Student: The target is the ribonuclease P protein component from Actinomycetota.

Target sequence: MIGRLGTRGDFDALRRHGQRARSGPLQLQFLASVSTPRSTRVGYAIGRSVGNAVIRNRTRRRLRSIMTDLSSSESLLPCGDYLIRVQPAASQATFTELKDWTQTMLSDLKARS

Starting binder: EINLEDYEYYDVYEEEPGEPHPWSVLAFEDDPEREGYYKRFARAFGDTEEEALAAAEAILKAQQ

Backbone model:
């Protein structure tokens, strides 16, 4: 089950120590879980300029669905903390585009690890 | 005076079912002088939108 980033400390650790990837209007920060039991938590930072609350909520729900589906396998979504930063162009994207960008970022992280 | 609408990243939303406090607020901006740090930052939760917003505002006021 995917949890949520809860504390400033979690965001600080991702910012300072996390791996970074970008694809389209999405940016991803990832910090692998080293603790036992291993867990996965995801945060969504949706820029104010992406749109109104309806648009931002839809975008967040679509990205959450993508991450939840990927979480079925640690080979698809390694355990750890994730922050997805979202730029305005994401509001115009299809679900398939969001999925492709997310998978591209994850592939890039694996290639650089 | 705190105006959440002025933050670079500002979002208030209801979480998916199953979360202990369904309303979330995230508000922050990056620190232009210290790479890797946040200048202003609040992450707060509440049982209602109003409670979550009040909690976030309290956090930000304490940072002033």
């Amino acid at each position: 089950m995917i949890g949520r980033l809860g504390t400033r400390g979690d965001f600080d650790a991702l910012r300072r120590h996390g791996q970074r990837a970008r694809s389209g209007p999405l940016q991803l920060q990832f910090l692998a879980s080293v603790s036992t039991p291993r867990s996965t938590r995801v945060g969504y930072a949706i820029g104010r300029s992406v749109g109104n609350a309806v648009i931002r909520n839809r975008t967040r729900r679509r990205l959450r669905s993508i991450m939840t589906d990927l979480s079925s396998s640690e080979s698809l979504l390694p355990c750890g903390d994730y922050l997805i930063r979202v730029q305005p162009a994401a509001s115009q994207a299809t679900f398939t585009e969001l999925k492709d960008w997310t998978q591209t970022m994850l592939s890039d992280l694996k290639a650089r690890s | 005076e705190i105006n959440l609408e002025d933050y670079e990243y500002y979002d208030v939303y209801e979480e998916e079912p199953g979360e202990p406090h369904p309303w979330s607020v995230l508000a922050f901006e990056d620190d232009p002088e210290r790479e890797g740090y946040y200048k202003r930052f609040a992450r707060a939760f509440g049982d209602t939108e109003e409670e979550a917003l009040a909690a976030a505002e309290a956090i930000l006021k304490a940072q002033q």

Tutor: Every structure and effect on binding here is a prediction, presumably a reasonable guess, but not a measurement.

Student: The first trial puts p.Leu26Arg/p.Tyr37Phe into the binder. Leu26, on its second strand, rests against target Phe11 and Ala45, and its loop residue Tyr37 lies against target Arg16. What happens?

Tutor: The variant comes out far behind in the prediction, so the starting design remains the parent, the one the next trial builds on. No reliable bound arrangement emerges. A long, charged side chain probably suits that nonpolar patch poorly, though this trial cannot separate the two substitutions.

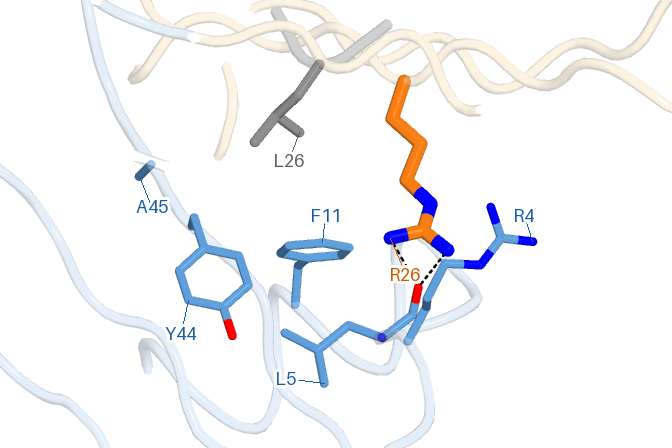
Binder p.Leu26Arg near target Phe11 and Ala45, with the old side chain gray, the new one orange and target residues blue. Each close-up shows one of several predicted models, with close polar atoms joined by dashes; the description keeps to bonds found in a majority of the models.

Student: What about p.Tyr10Ile/p.Leu26Arg? Binder Tyr10, on the first strand, only grazes target Ile46, Arg48 and Arg56, while Leu26 covers that same patch.

Tutor: This also ranks far lower, again without a dependable placement. Both variants share arginine at binder position 26, which makes it the main suspect, although it is never tested alone.

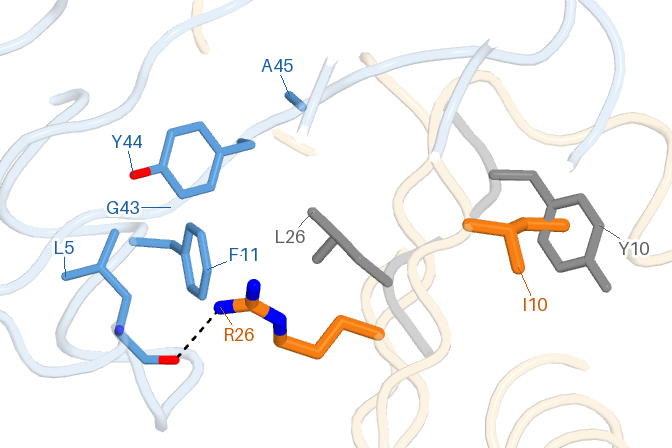
Binder p.Tyr10Ile/p.Leu26Arg with target Phe11, Tyr44 and Ala45.

Student: Next is p.Asp11Ser/p.Phe41Tyr. Binder Asp11, on the first strand, forms salt bridges with target Arg56 and Arg60. Binder Phe41, on the third, sits against target Arg8 and Phe11.

Tutor: The pair is computed to be unfavorable, and the binder's position becomes uncertain. Serine cannot balance the arginines' charge, and tyrosine brings a hydroxyl to a largely nonpolar contact. Either could be responsible.

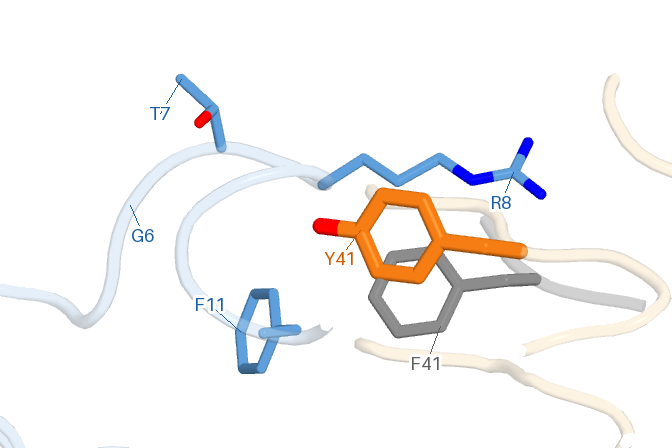
Binder p.Phe41Tyr beside target Arg8 and Phe11.

Student: And p.Leu26Ile/p.Phe45Val? Binder Leu26 touches target Phe11 and Ala45, and third-strand Phe45 lies on target Arg4 and Gly6.

Tutor: It ranks worse than the parent. Ile26 keeps target Phe11 but loses Ala45, and Val45 makes no lasting contact. Two hydrogen bonds also disappear, from binder Tyr38 to target Arg8 and from binder Arg43 to target Leu5. Both new side chains branch near the backbone and may lack the necessary reach.

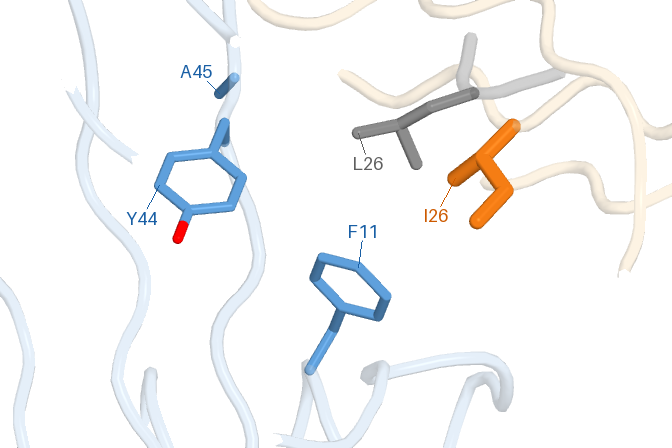
Binder p.Leu26Ile with target Phe11, Tyr44 and Ala45.

Student: How does p.Tyr10Asn/p.Phe41Lys fare? It replaces the binder's lightly engaged Tyr10 and the ring that meets target Arg8 and Phe11.

Tutor: It is predicted to weaken binding greatly, and the modelled complex is too uncertain to read. Lysine would place a positive charge beside target Arg8, a plausible penalty, but losing the tyrosine may contribute.

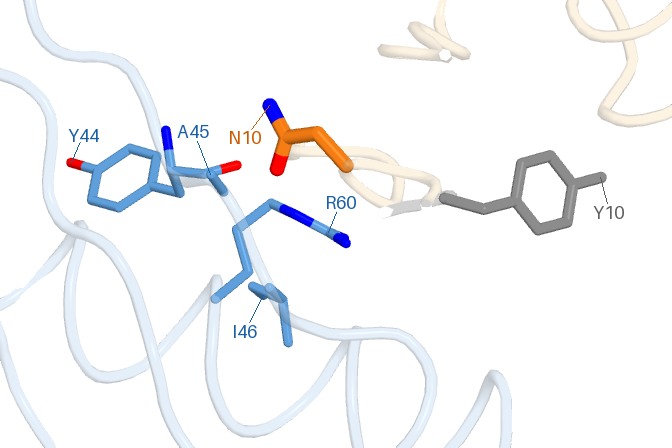
Binder p.Tyr10Asn, overlaid on the parent's pose, with target Tyr44, Ala45, Ile46 and Arg60.

Student: Then comes p.Tyr13Trp/p.Glu15Asp. On the binder's first strand, Tyr13 leans on target Arg60, and in the following loop Glu15 pairs with target Arg4 and Arg64.

Tutor: This comes out far ahead in the prediction and becomes the parent. Trp13 still lies on target Arg60, while Asp15 keeps the salt bridge to target Arg4 but not Arg64. Binder Tyr38 also stops touching target Asp12. The broader indole may cover the arginine better, but the contacts don't clearly explain so large a gain, and neither substitution is isolated.

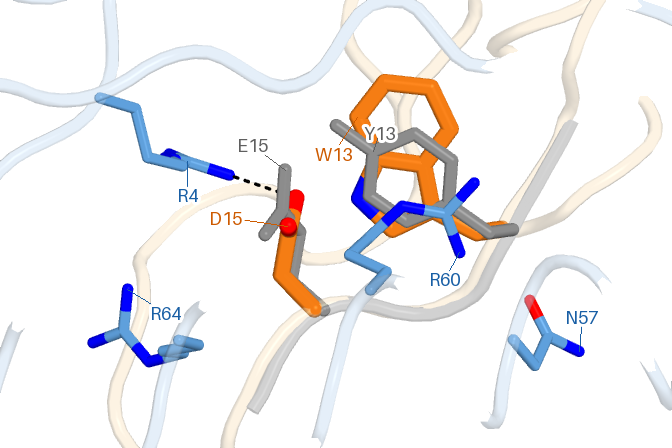
Binder p.Tyr13Trp/p.Glu15Asp with target Arg4, Asn57, Arg60 and Arg64.

Student: What of p.Tyr9Asn/p.Ala62Glu? Binder Tyr9, in a loop, contacts target Ala45 and Gly47. Ala62, in the binder's helix, has no regular partner on the target.

Tutor: It ranks higher, and both substitutions carry forward. Asn9 merely brushes target Gly47 and Arg85, and Glu62 makes no stable contact, so direct contacts offer little explanation. Extra negative charge might suit this arginine-rich target.

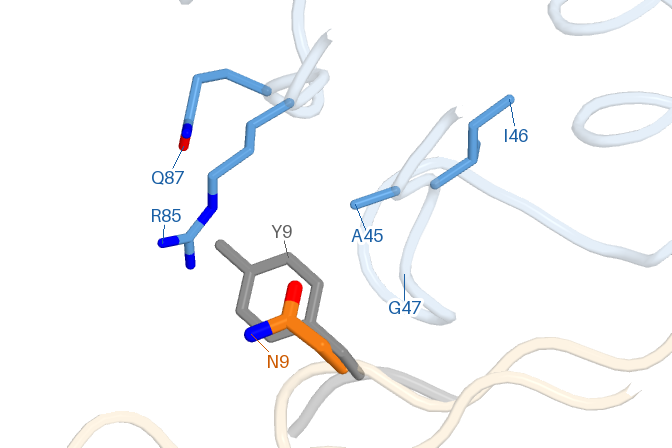
Binder p.Tyr9Asn near target Ala45, Gly47 and Arg85.

Student: In p.Tyr7Phe/p.Glu14Phe, neither the binder's loop Tyr7 nor its first-strand Glu14 consistently touches the target in the parent. Does changing them matter?

Tutor: The change is computed to be favorable, giving a new parent. Phe7 just reaches target Arg48, and Phe14 still has no steady partner. The contacts leave this gain unexplained, though an effect on the binder's own conformation is possible.

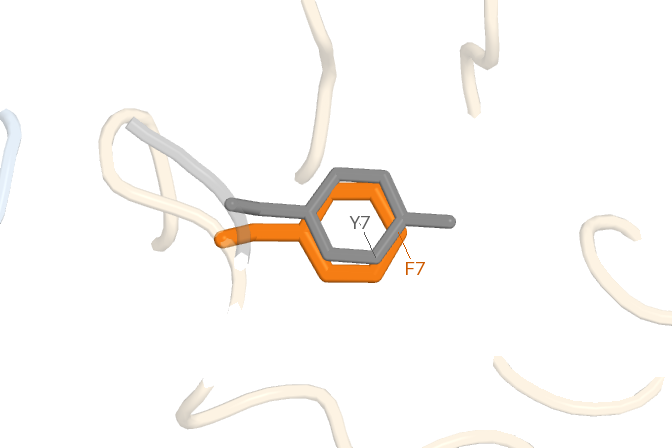
Binder p.Tyr7Phe, with no target residue near enough to draw.

Student: Now p.Gly36Arg/p.Glu57Lys. Binder Gly36, in a loop, skims target Arg15 and Arg20, while Glu57 in the binder's helix is off the interface.

Tutor: This is predicted to strengthen binding and takes over as parent. Arg36 lies along target Arg16 and hydrogen-bonds to its backbone, despite the like charge of target Arg20 nearby. Binder Glu35 gains a salt bridge to that Arg20 and a backbone hydrogen bond to target Arg15, and the backbone of binder Lys39 bonds to target Arg8. A better-seated loop probably outweighs the repulsion, though Lys57's share is unknown.

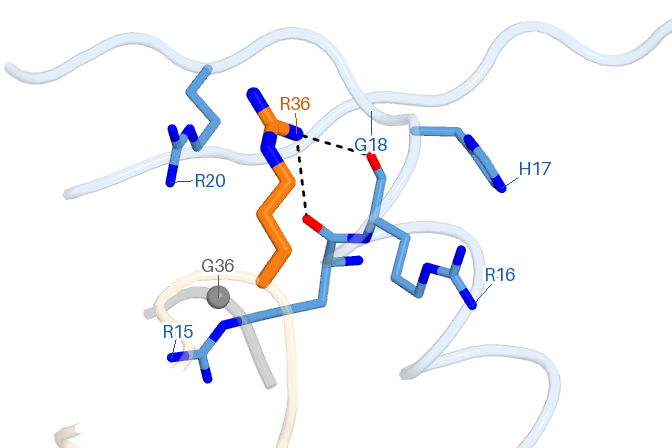
Binder p.Gly36Arg with target Arg15, Arg16 and Arg20.

Student: What does p.Glu5Ile/p.Phe28Tyr do? The binder's loop residue Glu5 holds target Arg48 through a salt bridge and a backbone hydrogen bond. Its second-strand Phe28 rests on target Ala45 and Arg85.

Tutor: It ranks far worse, with no trustworthy docking arrangement. Isoleucine cannot form the salt bridge, and the added hydroxyl may crowd the ring's site, so there are two plausible causes.

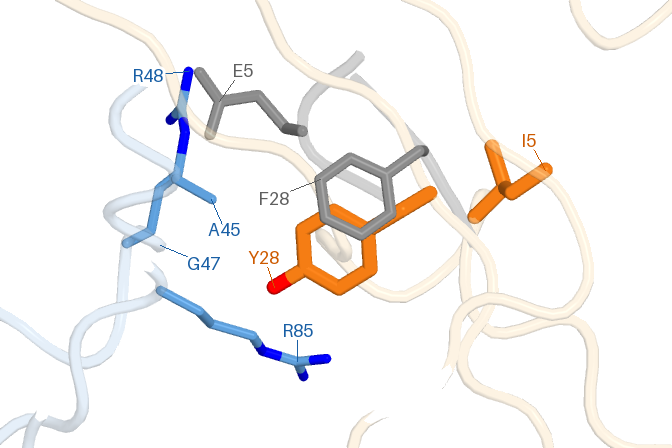
Binder p.Glu5Ile/p.Phe28Tyr with target Ala45, Arg48 and Arg85.

Student: And p.Ser24Asp/p.Asp30Tyr, both on the binder's second strand? Ser24 hardly meets target Arg4, whereas Asp30 forms salt bridges with target Arg15 and Arg85.

Tutor: The prediction puts it far behind. Asp24 gains a salt bridge to target Arg4. Tyr30 touches target Arg15 and Arg85 and hydrogen-bonds to the latter, but has no charge to offer. Binder Phe28 also loses target Arg85, and binder Lys39 loses target Arg8. The new ion pair apparently cannot make up for these losses.

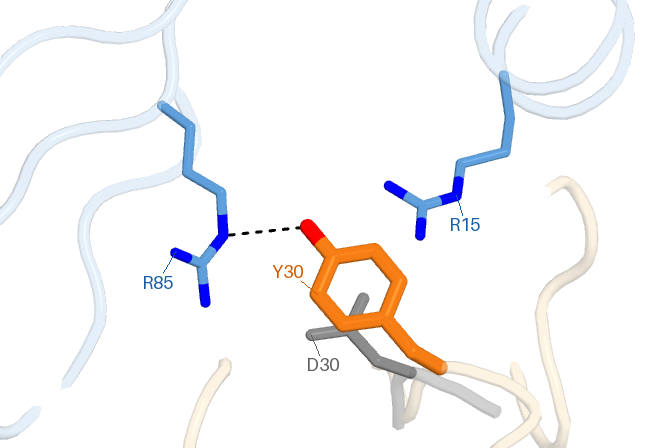
Binder p.Asp30Tyr with target Arg15 and Arg85.

Student: On the binder's third strand there is p.Arg43Leu/p.Phe45Leu. Arg43 hydrogen-bonds to the backbone of target Leu5 and contacts target Gly6 and Phe11, but sits near the positive target Arg4. Phe45 covers that Arg4 and Gly6.

Tutor: Together they are computed to be strongly unfavorable. Leu43 touches target Gly6, Thr7 and Phe11 without the hydrogen bond, and Leu45 scarcely reaches target Arg4. Binder Tyr38 and Lys39 both lose their backbone bonds to target Arg8. Reach and hydrogen bonding seem to matter more here than relieving repulsion.

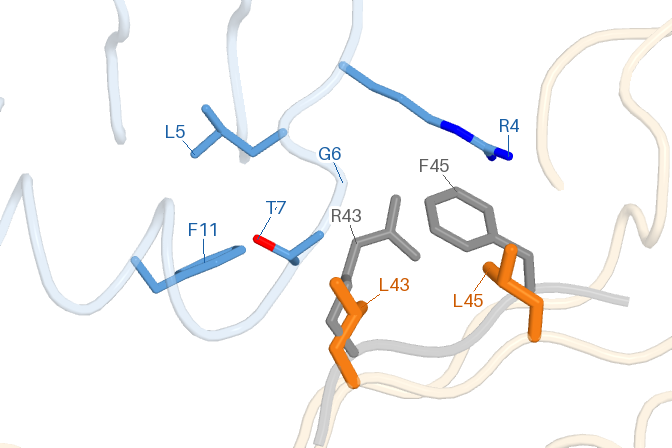
Binder p.Arg43Leu/p.Phe45Leu with target Arg4, Leu5, Gly6, Thr7 and Phe11.

Student: How about p.Glu5Val/p.Gln63Leu? Binder Glu5 pairs with target Arg48, and Gln63, in the binder's helix, only grazes target Arg8.

Tutor: It ranks much lower, and the binder cannot be placed reliably. Since Gln63 contributes so little contact, losing Glu5's charge is the likelier cause.

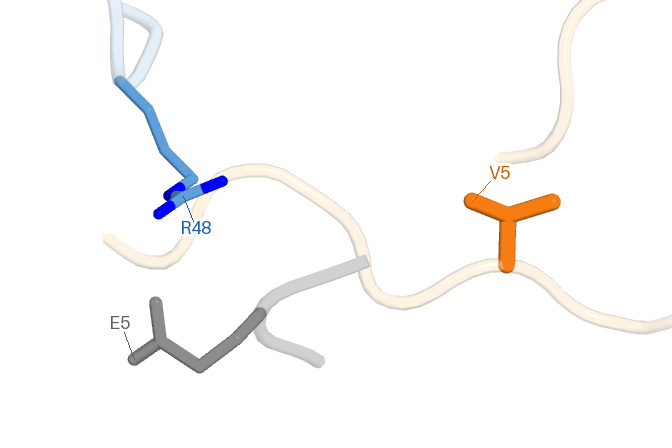
Binder p.Glu5Val, overlaid on the parent's pose, beside target Arg48.

Student: Next is p.Asp30Glu/p.Tyr38Phe. Binder Asp30 bridges target Arg15 and Arg85. Binder Tyr38, in a loop, lies against target Phe11 and Arg15, with its backbone bonded to target Arg8.

Tutor: This is predicted to weaken binding. Glu30 keeps both salt bridges, and Phe38 keeps the tyrosine's contacts and adds target Asp12, yet binder Lys39 loses its bond to target Arg8. A small shift of the loop could be the cost, but the contacts say little more.

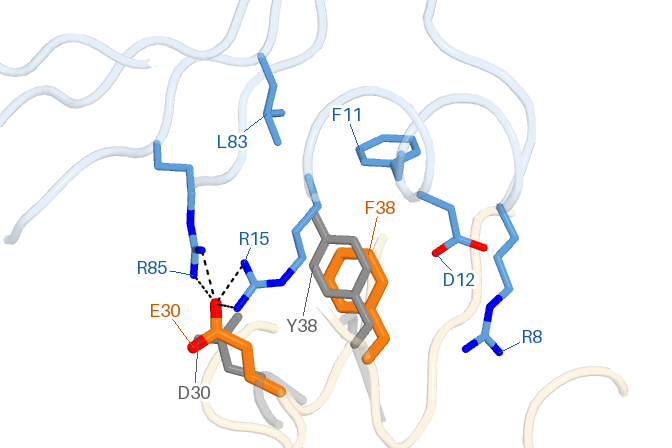
Binder p.Asp30Glu/p.Tyr38Phe with target Arg8, Phe11, Asp12, Arg15 and Arg85.

Student: What happens with p.Tyr37Phe/p.Phe41Met? Binder Tyr37 rests on target Arg16, and binder Phe41 on target Arg8 and Phe11.

Tutor: It ranks about level, so the parent stays. Both new residues keep those contacts. Binder Arg36 gains a hydrogen bond to the backbone of target Gly18, while backbone bonds vanish from binder Glu8 to target Arg48 and from binder Tyr38 and Lys39 to target Arg8. Flexible, nonpolar methionine appears to be an adequate stand-in for the ring.

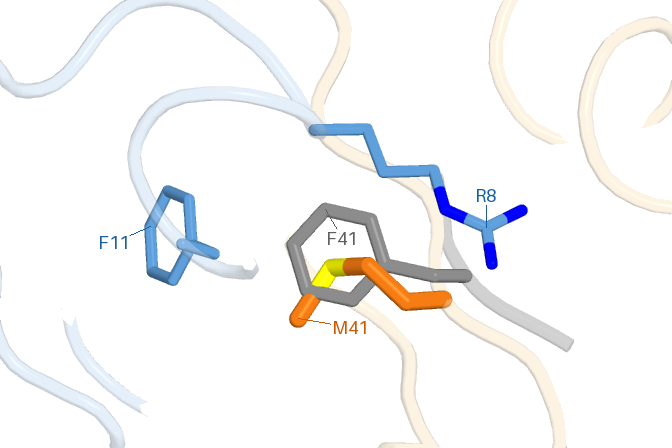
Binder p.Phe41Met beside target Arg8 and Phe11.

Student: Then p.Phe7Tyr/p.Arg36Gly restores two starting residues. Binder Phe7 brushes target Arg48, and binder Arg36 lies on target Arg16 and bonds to its backbone.

Tutor: The reversal comes out behind in the prediction. Tyr7 makes the same faint contact, but Gly36 only skims target Arg15 and Arg16, and binder Glu35 and Lys39 lose their backbone bonds to the target. Those bonds arrive and leave with Arg36, supporting the idea that it organizes the loop.

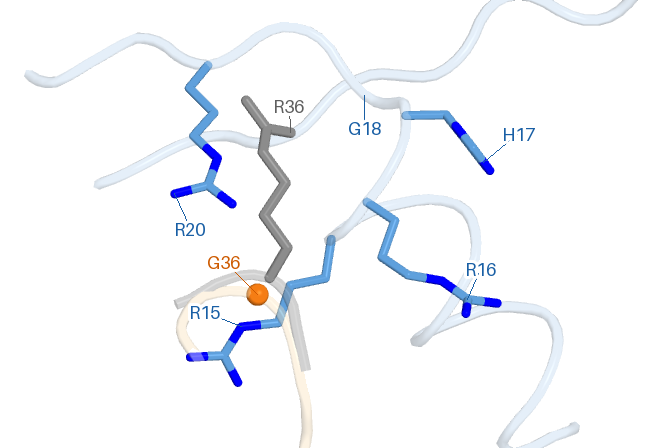
Binder p.Arg36Gly with target Arg15, Arg16 and Arg20.

Student: And p.Glu5Tyr/p.Val12Ser? Binder Glu5 engages target Arg48, while first-strand Val12 has only a glancing contact with target Arg56.

Tutor: Binding is predicted to weaken sharply, and no convincing complex emerges. Serine may destabilize the strand. Still, isoleucine, valine and tyrosine at binder position 5 all accompany large setbacks, each with a different companion, which points toward the missing acid.

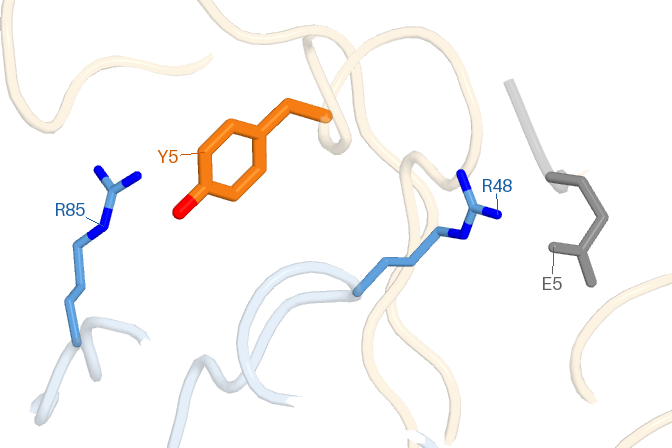
Binder p.Glu5Tyr, overlaid on the parent's pose, with target Arg48 and Arg85.

Student: What about p.Pro22Asp/p.Phe41Asp? Binder Pro22, in a loop, lightly touches target Arg4, and binder Phe41 meets target Arg8 and Phe11.

Tutor: It ranks far lower. Asp22 has no lasting contact, while Asp41 forms a salt bridge with target Arg8 and still touches target Phe11. Some hydrogen bonds appear elsewhere, but binder Glu5 and Glu8 lose backbone bonds to target Arg48, as binder Glu35 does to target Arg15. A carboxylate probably makes a poor neighbor for the target's ring, and removing proline may loosen the loop.

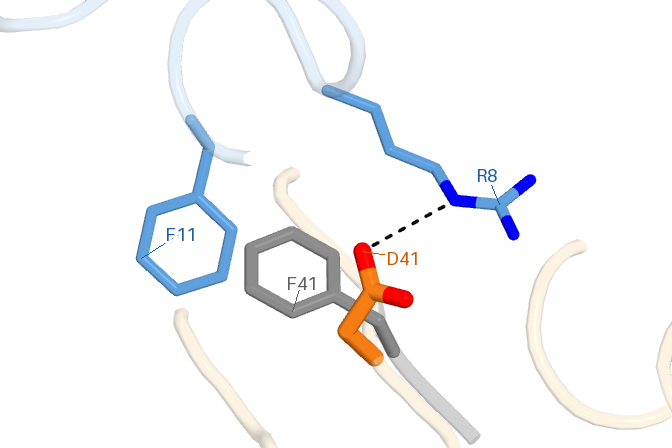
Binder p.Phe41Asp beside target Arg8 and Phe11.

Student: Which design is best overall?

Tutor: The parent established by p.Gly36Arg/p.Glu57Lys, which ranks far better than the start and has a confidently predicted interface. In full, it carries p.Tyr7Phe/p.Tyr9Asn/p.Tyr13Trp/p.Glu14Phe/p.Glu15Asp/p.Gly36Arg/p.Glu57Lys/p.Ala62Glu.

Final binder: EINLEDFENYDVWFDEPGEPHPWSVLAFEDDPERERYYKRFARAFGDTEEEALAAAKAILKEQQ

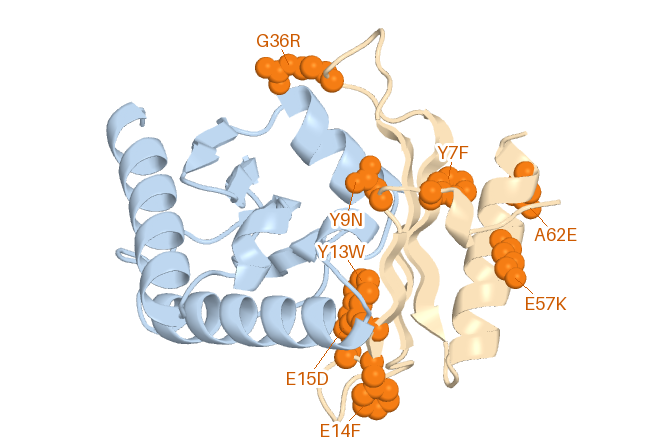
The final complex, with the target pale blue, the binder pale orange and side chains that differ from the start as orange spheres.

Student: So what does this target want from a binder?

Tutor: The predictions favor acids placed against its arginines: binder Glu5 at target Arg48, binder Asp11 at target Arg56 and Arg60, and binder Asp30 at target Arg15 and Arg85. The binder's Asp15 and Glu19 also meet target Arg4, and its Glu16 meets target Arg64.

Around target Phe11 and Ala45, they favor nonpolar bulk from binder Leu26, Phe28, Tyr38 and Phe41, with methionine tolerated at 41. They also favor broad rings against arginines, as with binder Trp13 and Phe45, and arginines at binder positions 36 and 43 that can hydrogen-bond to the target's backbone.

They argue against charge at binder positions 26 and 41, smaller aliphatic residues at 43 and 45, and removing the acids at 5, 11 and 30. Because the substitutions come in pairs, each of these preferences remains an inference.